Nanobody mutants against a HutD family protein from Collimonas

A phenylalanine in one of the target's loops, flanked by a serine and a proline, is the landmark of this binding site. The target is a HutD family protein from Collimonas, and the sequence here may be just one domain of it. The binder is a nanobody whose starting design gathers side chains from CDR1, CDR2 and CDR3 around that ring. Nothing here has been assayed: the structures and all effects on binding are model predictions.

Target sequence: MRRLKFEELQATPWKNGGGVTRELHGYPAGASFDAFLWRVSIADVSQSGAFSSFPGVDRVITLLEGEGMQLSSAGGQPVLLLPLQPHRFRGEEQVSAQLEGGACRDFNLMLRRGAATGEVNVWHADRDLPHGCSLLFCAQGRWDVLTENGEQTTLEPRQTLVCDDQAGGLALRSLQGGSIVISVSINLL

Starting nanobody: QVQLVESGGGLVQPGGSLRLSCVDSRSIISLYLTNWYRQAPGKERELVAALYSNGFTIYADSVKGRFTISRDNAKNTVYLQMRDLKPEDTAVYYCNLVLGENPSDDPWGQGTQVTVSS

Computed backbone of the complex, before any changes:
Amino acid sequence: MRRLKFEELQATPWKNGGGVTRELHGYPAGASFDAFLWRVSIADVSQSGAFSSFPGVDRVITLLEGEGMQLSSAGGQPVLLLPLQPHRFRGEEQVSAQLEGGACRDFNLMLRRGAATGEVNVWHADRDLPHGCSLLFCAQGRWDVLTENGEQTTLEPRQTLVCDDQAGGLALRSLQGGSIVISVSINLL
Amino acid sequence: QVQLVESGGGLVQPGGSLRLSCVDSRSIISLYLTNWYRQAPGKERELVAALYSNGFTIYADSVKGRFTISRDNAKNTVYLQMRDLKPEDTAVYYCNLVLGENPSDDPWGQGTQVTVSS
């Protein structure tokens, strides 16, 4: 398992000045931002605007912080994105975001259709993951993460564990009230 | 600012062929994801084809097998080769360059008109 601290992640400002993206993990290792099979990032969004088009990519966006974000597509009904509710959409959709009450922070999973499938789950209580997961992000509070081989580590706020090389199950144990952890589970096809 | 220019559109008979070109003002198109979209009168803009920096391609079902997206890195140009054109392919064709993964000012071209009529 590989640990990432939020403050040590490379922050990439957007060209329009409206946000910053931090990559948590991209697969395979060393893939460019558009050559991944799957990729997880966190974005700070300070301005309303359009999403870039990624045809053939499935996206799952989860709002971590902020009042809300309204997603609109041409010809479709608007969707209100509320905190900690994963929302899936196709990368070829022309989607724009309207910020409801100021800046937001979101957790993004991108999956190349036909090469990877995956899920984003938000956990509010102790959980056993019998098949493990590919990545864990501590959204709030503190968690113990226990492996089948007896390893134990504590996941602090805004820390990430990359587990994609870990075989076997994981146990997630909250260490304080109000703890929230996000798991990403990937199946390579 | 990156500016995109499409060319190669025109009037063609059904069954004919056209090759569209997209060039950028900074000669960076070969490094990024390039999309071709089209918009017919009264319809929504729709994806036609995409070419990723690693060579992966995506085609809309309606054009698969008839259209080919490609890139000439020496000329920093992305092409859309259209064959067996049909009246329903009539639209303004736009190229789009993806410079980042989240909301950004990704550039779009002005568009080039393709008209397929008997």

Residues are numbered sequentially along each chain, not by an antibody scheme. A script chooses the replacements, always in the binder, and each mutant is compared with the best design so far, called the parent.

1. Binder L33, in CDR1, rests against the landmark, target F54, and its backbone hydrogen-bonds to target D34. After L33F, does predicted binding go down? Result: Yes, it falls sharply. The model cannot place the mutant with confidence, so there are no new contacts to inspect. An aromatic ring may be the wrong shape for the space leucine fills. The starting design remains the parent.

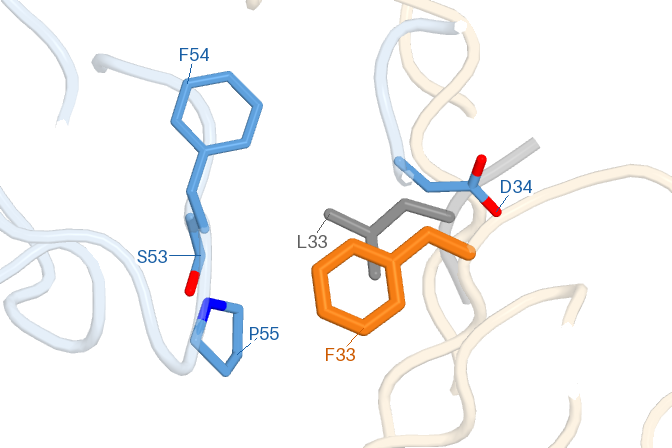
L33F near target D34, S53, F54 and P55, with the old side chain in gray, the new one in orange and target residues in blue. Only one of the repeated predictions is pictured each time, with dashes for its possible hydrogen bonds; the text follows the consensus of the predictions, so the two can differ.

2. Binder N54, in CDR2, lies against target A35. Is N54I a predicted improvement over the parent? Result: No, it is a step backward, and we keep the parent. Isoleucine still touches target A35. Elsewhere, binder E101 replaces binder Y32 against target F33, and binder S104 moves its hydrogen bond from target S52 to N16. These shifts do not clearly explain the loss.

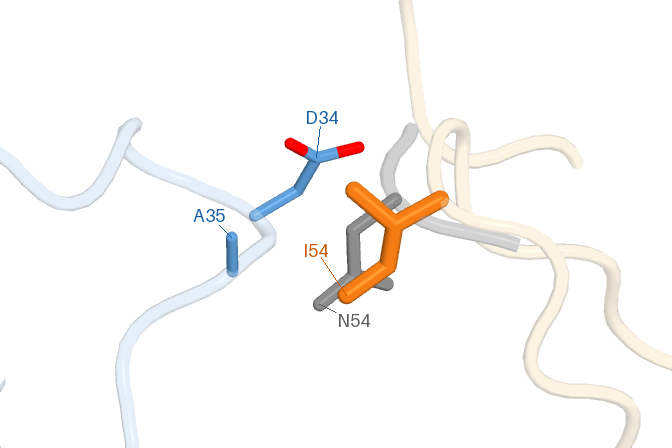
N54I beside target D34 and A35.

3. Back in CDR1, binder L33 has its side chain on target F54 and its backbone bonded to target D34. Does L33Q make the modelled association less stable? Result: Yes, much less stable, with no reliable pose, so the parent stays. Glutamine offers a polar amide to a nonpolar ring. Together with the phenylalanine mutant, this suggests that both leucine's shape and its hydrophobicity matter.

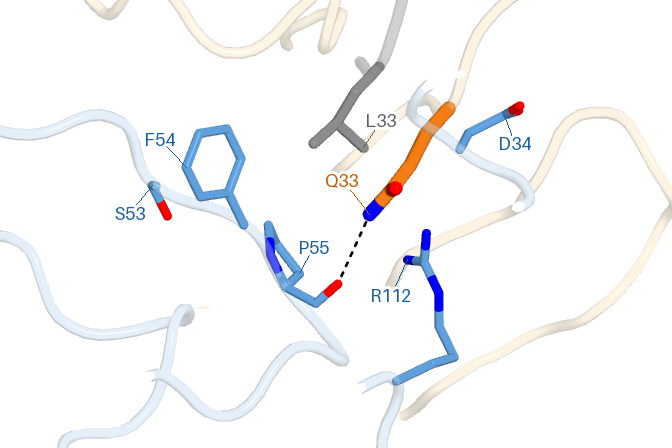
L33Q among target D34, S53, F54, P55 and R112.

4. In CDR3, binder L99 leans on target K15. Binder E101 forms a salt bridge with target R39, hydrogen-bonds to S41 and touches T21 and F54. Is L99F with E101M expected to weaken binding? Result: Yes, severely, and the pair is dropped. No dependable pose emerges. Methionine cannot form a salt bridge, which is a plausible cause, but the larger ring at binder position 99 may contribute too.

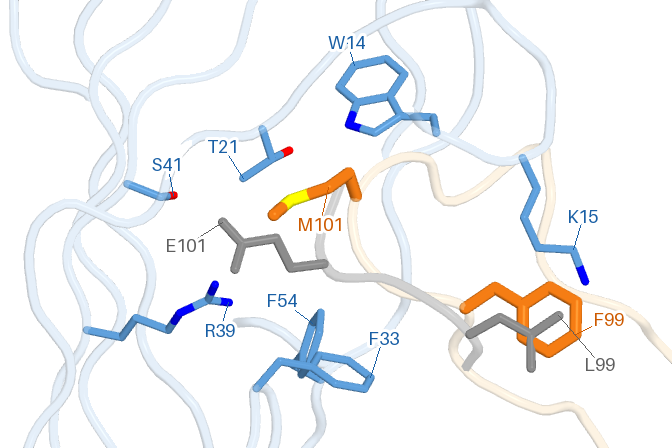
E101M and L99F laid onto the parent's pose, with target K15, T21, R39, S41 and F54 among the residues drawn.

5. Binder N54 contacts target A35, while binder G100, in CDR3, makes a backbone hydrogen bond to target S52. After N54F and G100A, does predicted binding go down? Result: No, it stays about level, and the parent is retained. The new ring reaches target D34 and R112 as well as A35, and alanine preserves the backbone bond. Binder R45 gains a backbone bond to target Q94, while binder Y37 loses its bond to the backbone of target E92. Both replacements may be tolerated, or one may offset the other.

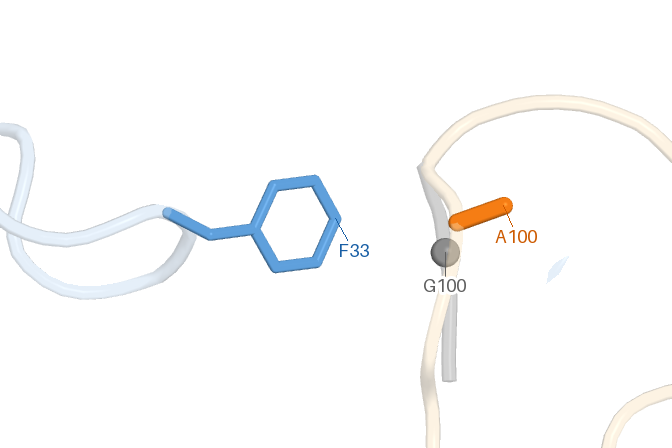
G100A shown with target F33.

6. Binder E101 pairs with target R39 and bonds to S41. Its neighbor, binder N102, lies on target W14 and hydrogen-bonds to T21, R59 and, through its backbone, S52. Is E101L with N102R a predicted improvement? Result: No, it is a long step backward, and neither is kept. Leucine touches only target F33 and F54, and arginine only W14. The lost salt bridge could be responsible, as could a bulky positive side chain brought near the target's arginines. This mutant cannot separate the two.

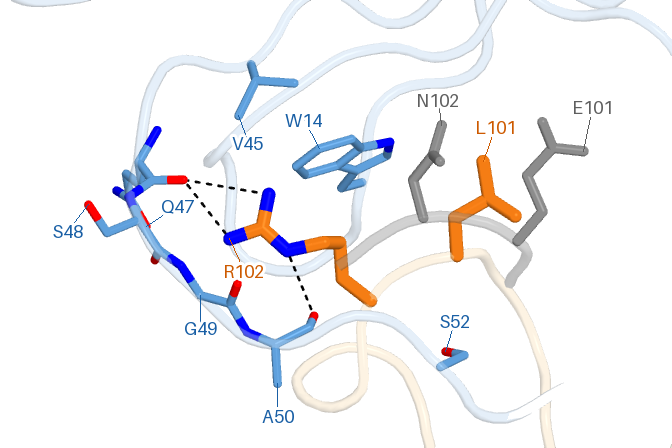
E101L and N102R, with target W14, V45, A50 and S52 among the residues drawn.

7. Binder Y52, in CDR2, sits against target D34 and F54 and hydrogen-bonds to the backbone of P55. Binder P103, in CDR3, nestles against target W14, A50 and F51. Do Y52G and P103V make the modelled association less stable? Result: Yes, far less stable. The pose becomes uncertain and the parent stands. Glycine removes a whole aromatic side chain, and valine gives up proline's restraint on the loop, so either could be costly.

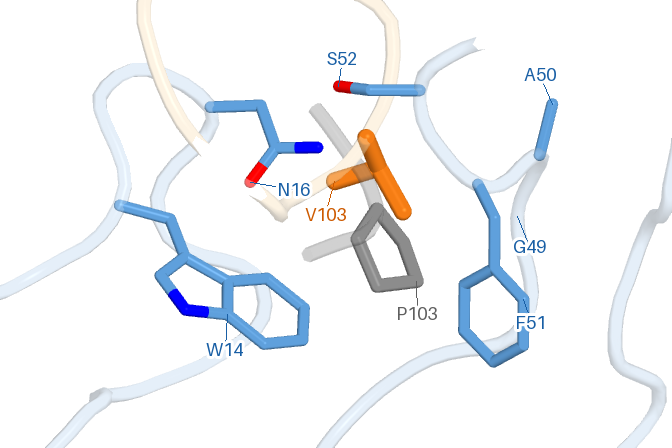
P103V near target W14, N16, G49, A50, F51 and S52.

8. Binder D106, late in CDR3, hydrogen-bonds to target S52. Is D106S expected to weaken binding? Result: Yes, it is, so aspartate stays. Serine only grazes target S52, and binder S104 loses its bond to that residue too. New contacts, including a bond from binder N102 to target W14, evidently do not compensate. The shorter side chain probably cannot reach far enough to secure this end of the loop.

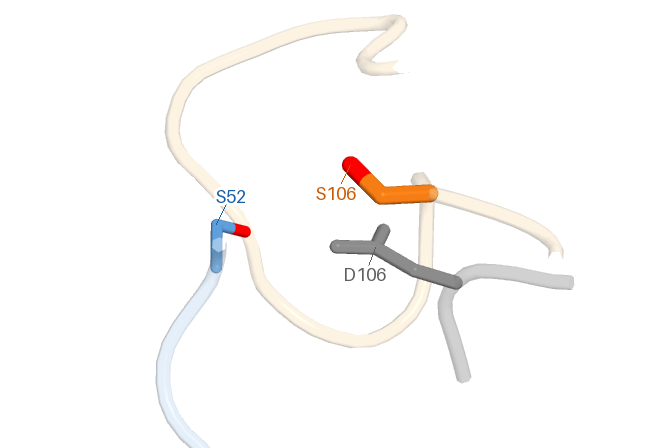
D106S next to target S52.

9. Binder S53, in CDR2, hydrogen-bonds to target D34 through both its side chain and its backbone. Binder N96, at the base of CDR3, only brushes the target's own S53. After S53A and N96T, does predicted binding go down? Result: Yes, steeply, with no trustworthy pose, and both are discarded. Alanine lacks the hydroxyl that meets the target's carboxylate, a likely cost. Threonine might also disturb the footing of CDR3.

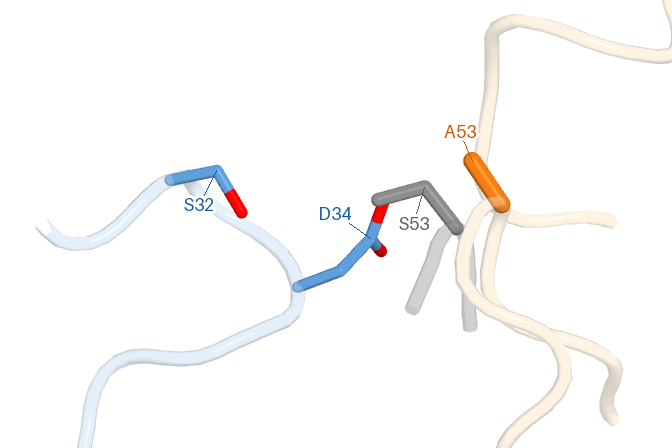
S53A facing target S32 and D34.

10. In CDR3, binder V98 presses on target F54 and binder L99 on target K15. Is V98L with L99I a predicted improvement? Result: No, it falls far behind the parent and is set aside. The model finds no convincing placement. Both replacements preserve hydrophobic character, so shape is the likelier issue: leucine is longer than valine, and isoleucine branches closer to the backbone than leucine.

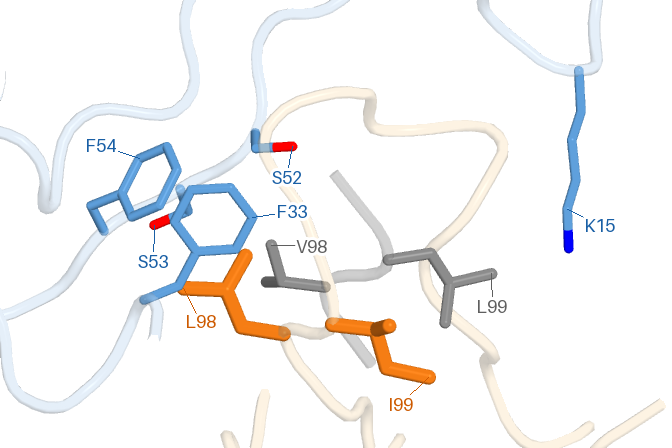
V98L and L99I with target K15, F33, S52, S53 and F54.

11. Binder N35, in CDR1, bonds to the backbone of target S53 and touches P55. Binder N102 contacts target W14 and hydrogen-bonds to T21, S52 and R59. Do N35H and N102G make the modelled association less stable? Result: No, it becomes more stable, and this mutant is the new parent. Histidine keeps the bond and adds packing against target S53. Glycine hardly touches the target. Elsewhere, binder Y32 meets target K15 and binder S53 bonds to target S32, although binder Y37 loses target E92 and Q94. Glycine may let CDR3 settle more comfortably, but this pair alone cannot show which replacement helps.

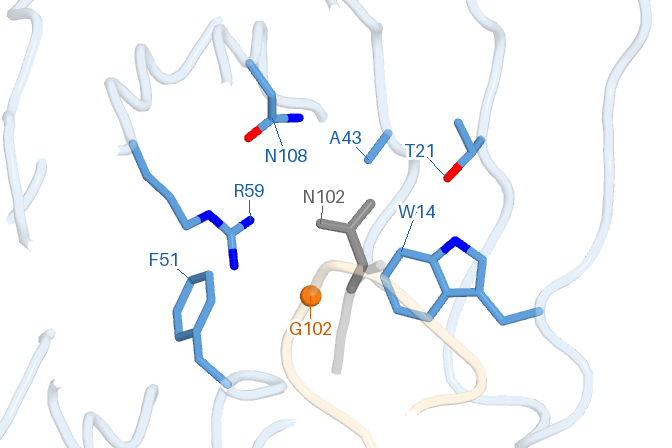
N102G near target W14, T21, F51, R59 and N108.

12. In this parent, binder Y52 contacts target D34, F54 and R112 and bonds to the backbone of P55. Binder L99 lies along target K15 and N16, with a backbone-to-backbone bond to K15. Is Y52L with L99I expected to weaken binding? Result: Yes, greatly, and the parent is unchanged. No pose is well supported. Leucine has neither tyrosine's flat face nor its hydroxyl, but L99I also appeared in an earlier large loss, so the cause remains open.

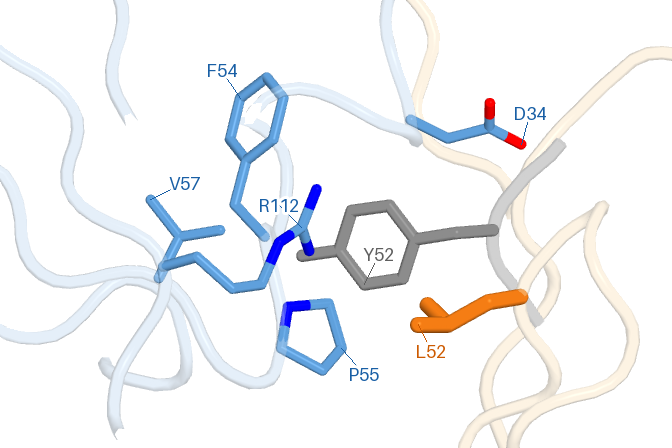
Y52L among target D34, F54, P55, V57 and R112.

13. Binder S53 now hydrogen-bonds to target S32 and D34, while binder L99 holds target K15 and N16. After S53D and L99F, does predicted binding go down? Result: Yes, by a wide margin, and neither is carried forward. Phenylalanine keeps leucine's contacts, but aspartate finds no lasting partner. The nanobody shifts, and binder L33 loses target D34 and F54. Repulsion between the new aspartate and target D34 is a reasonable inference, though S53D is not tested alone.

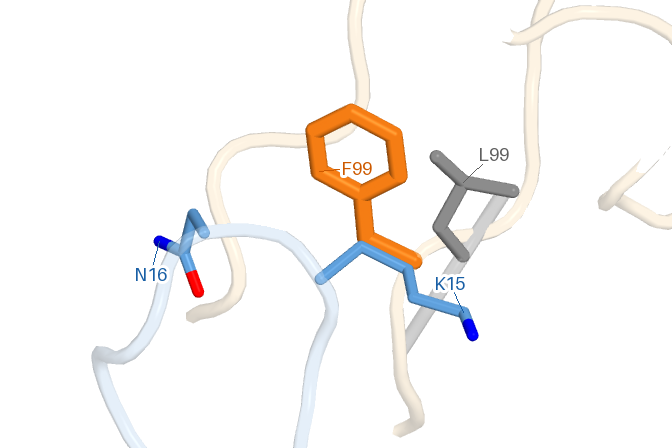
L99F alongside target K15 and N16.

14. Binder Y52 rests on target D34, F54 and R112 and bonds to the backbone of P55. Binder E101 pairs with target R39, bonds to T21, S41, N108 and R59, and touches W14 and F33. Is Y52F with E101R a predicted improvement? Result: No, it is a major step backward, with no credible pose, and we keep the parent. Arginine puts a positive charge where target R39 had a negative partner, which probably hurts. The missing tyrosine hydroxyl may add to the cost.

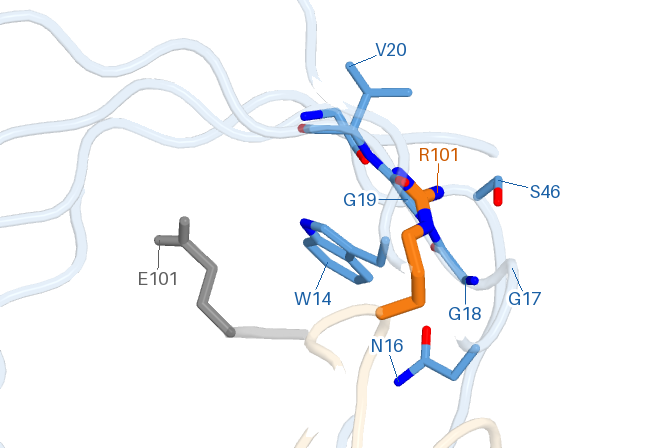
E101R laid onto the parent's pose, with target W14, N16, G18, V20 and D44 among the residues drawn.

15. Binder H35 bonds to the backbone of target S53 and sits against S53 and P55. Does H35N, a return to the starting residue, make the modelled association less stable? Result: No, it becomes more stable, giving a new parent. Asparagine keeps the bond and the contact with target P55. Binder Y37, in the framework, now lies against target S53 and bonds to Q94 and the backbone of E92, perhaps because the smaller asparagine leaves it room. Only N102G now differs from the start, so the earlier gain can be credited to glycine.

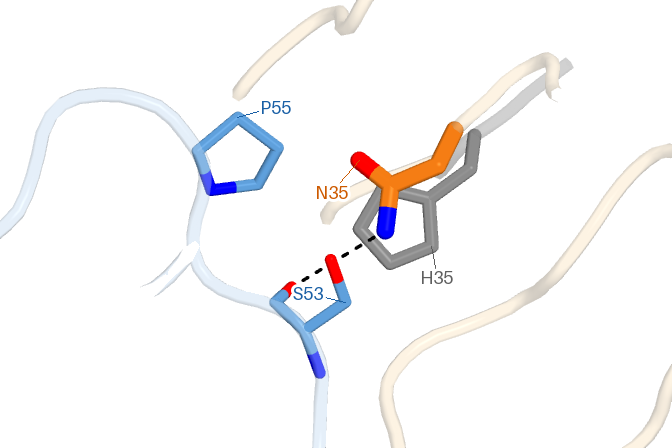
H35N beside target S53 and P55.

16. Binder D105, in CDR3, makes only glancing contact with target N16 and the stretch from Q47 to A50. Is D105S expected to weaken binding? Result: No, binding looks unaffected, and the parent is retained. Serine just skims target N16, and binder E101 picks up a contact with target F54. The aspartate probably contributes little to the interface.

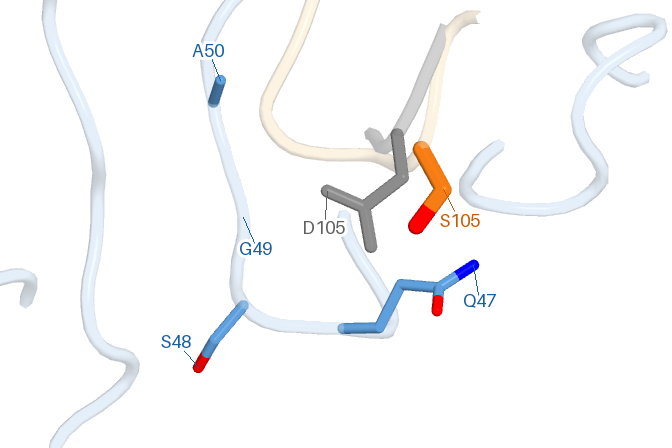
D105S near target Q47, S48, G49 and A50.

The best design overall is the parent established in mutant 15, which is the starting nanobody with N102G alone. Its predicted binding is far better than the start's, and its interface is modelled with confidence.

Final nanobody: QVQLVESGGGLVQPGGSLRLSCVDSRSIISLYLTNWYRQAPGKERELVAALYSNGFTIYADSVKGRFTISRDNAKNTVYLQMRDLKPEDTAVYYCNLVLGEGPSDDPWGQGTQVTVSS

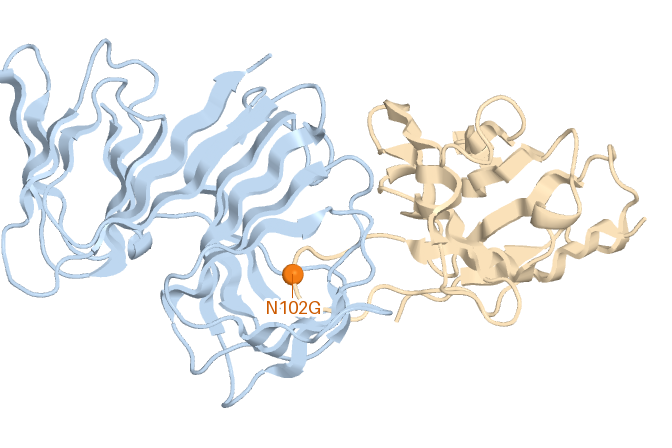
The final complex, with the target in pale blue, the binder in pale orange and the position that differs from the start as orange spheres.

So what does this target want? The predictions favor closely fitted nonpolar surfaces around target F54 and P55: leucine at binder position 33, valine at 98 and tyrosine at 52, whose hydroxyl can also reach the target backbone. Along the polar edges, they favor binder S53 for target S32 and D34, binder N35 rather than histidine for the backbone of target S53, and binder Y37 for target E92 and Q94.

In CDR3, the predictions favor glutamate at 101 to meet target R39, followed by glycine at 102. That flexibility seems to let the neighbors fit better: binder E101 gains backbone bonds to target S52 and R59, and binder P103 settles against target V45, G49, F51 and A97. Binder L99 lies along target K15 and N16, and binder D106 supplies an acceptor long enough to bond with target N16 and S52. Binder position 105 appears more forgiving.

The clearest replacements to avoid are phenylalanine or glutamine at binder position 33, isoleucine at 54 and serine at 106. The predictions also argue against removing or reversing the charge at 101, placing an acid at 53 opposite target D34, or altering 52, 98, 99 and 103, although those warnings all rest on paired replacements.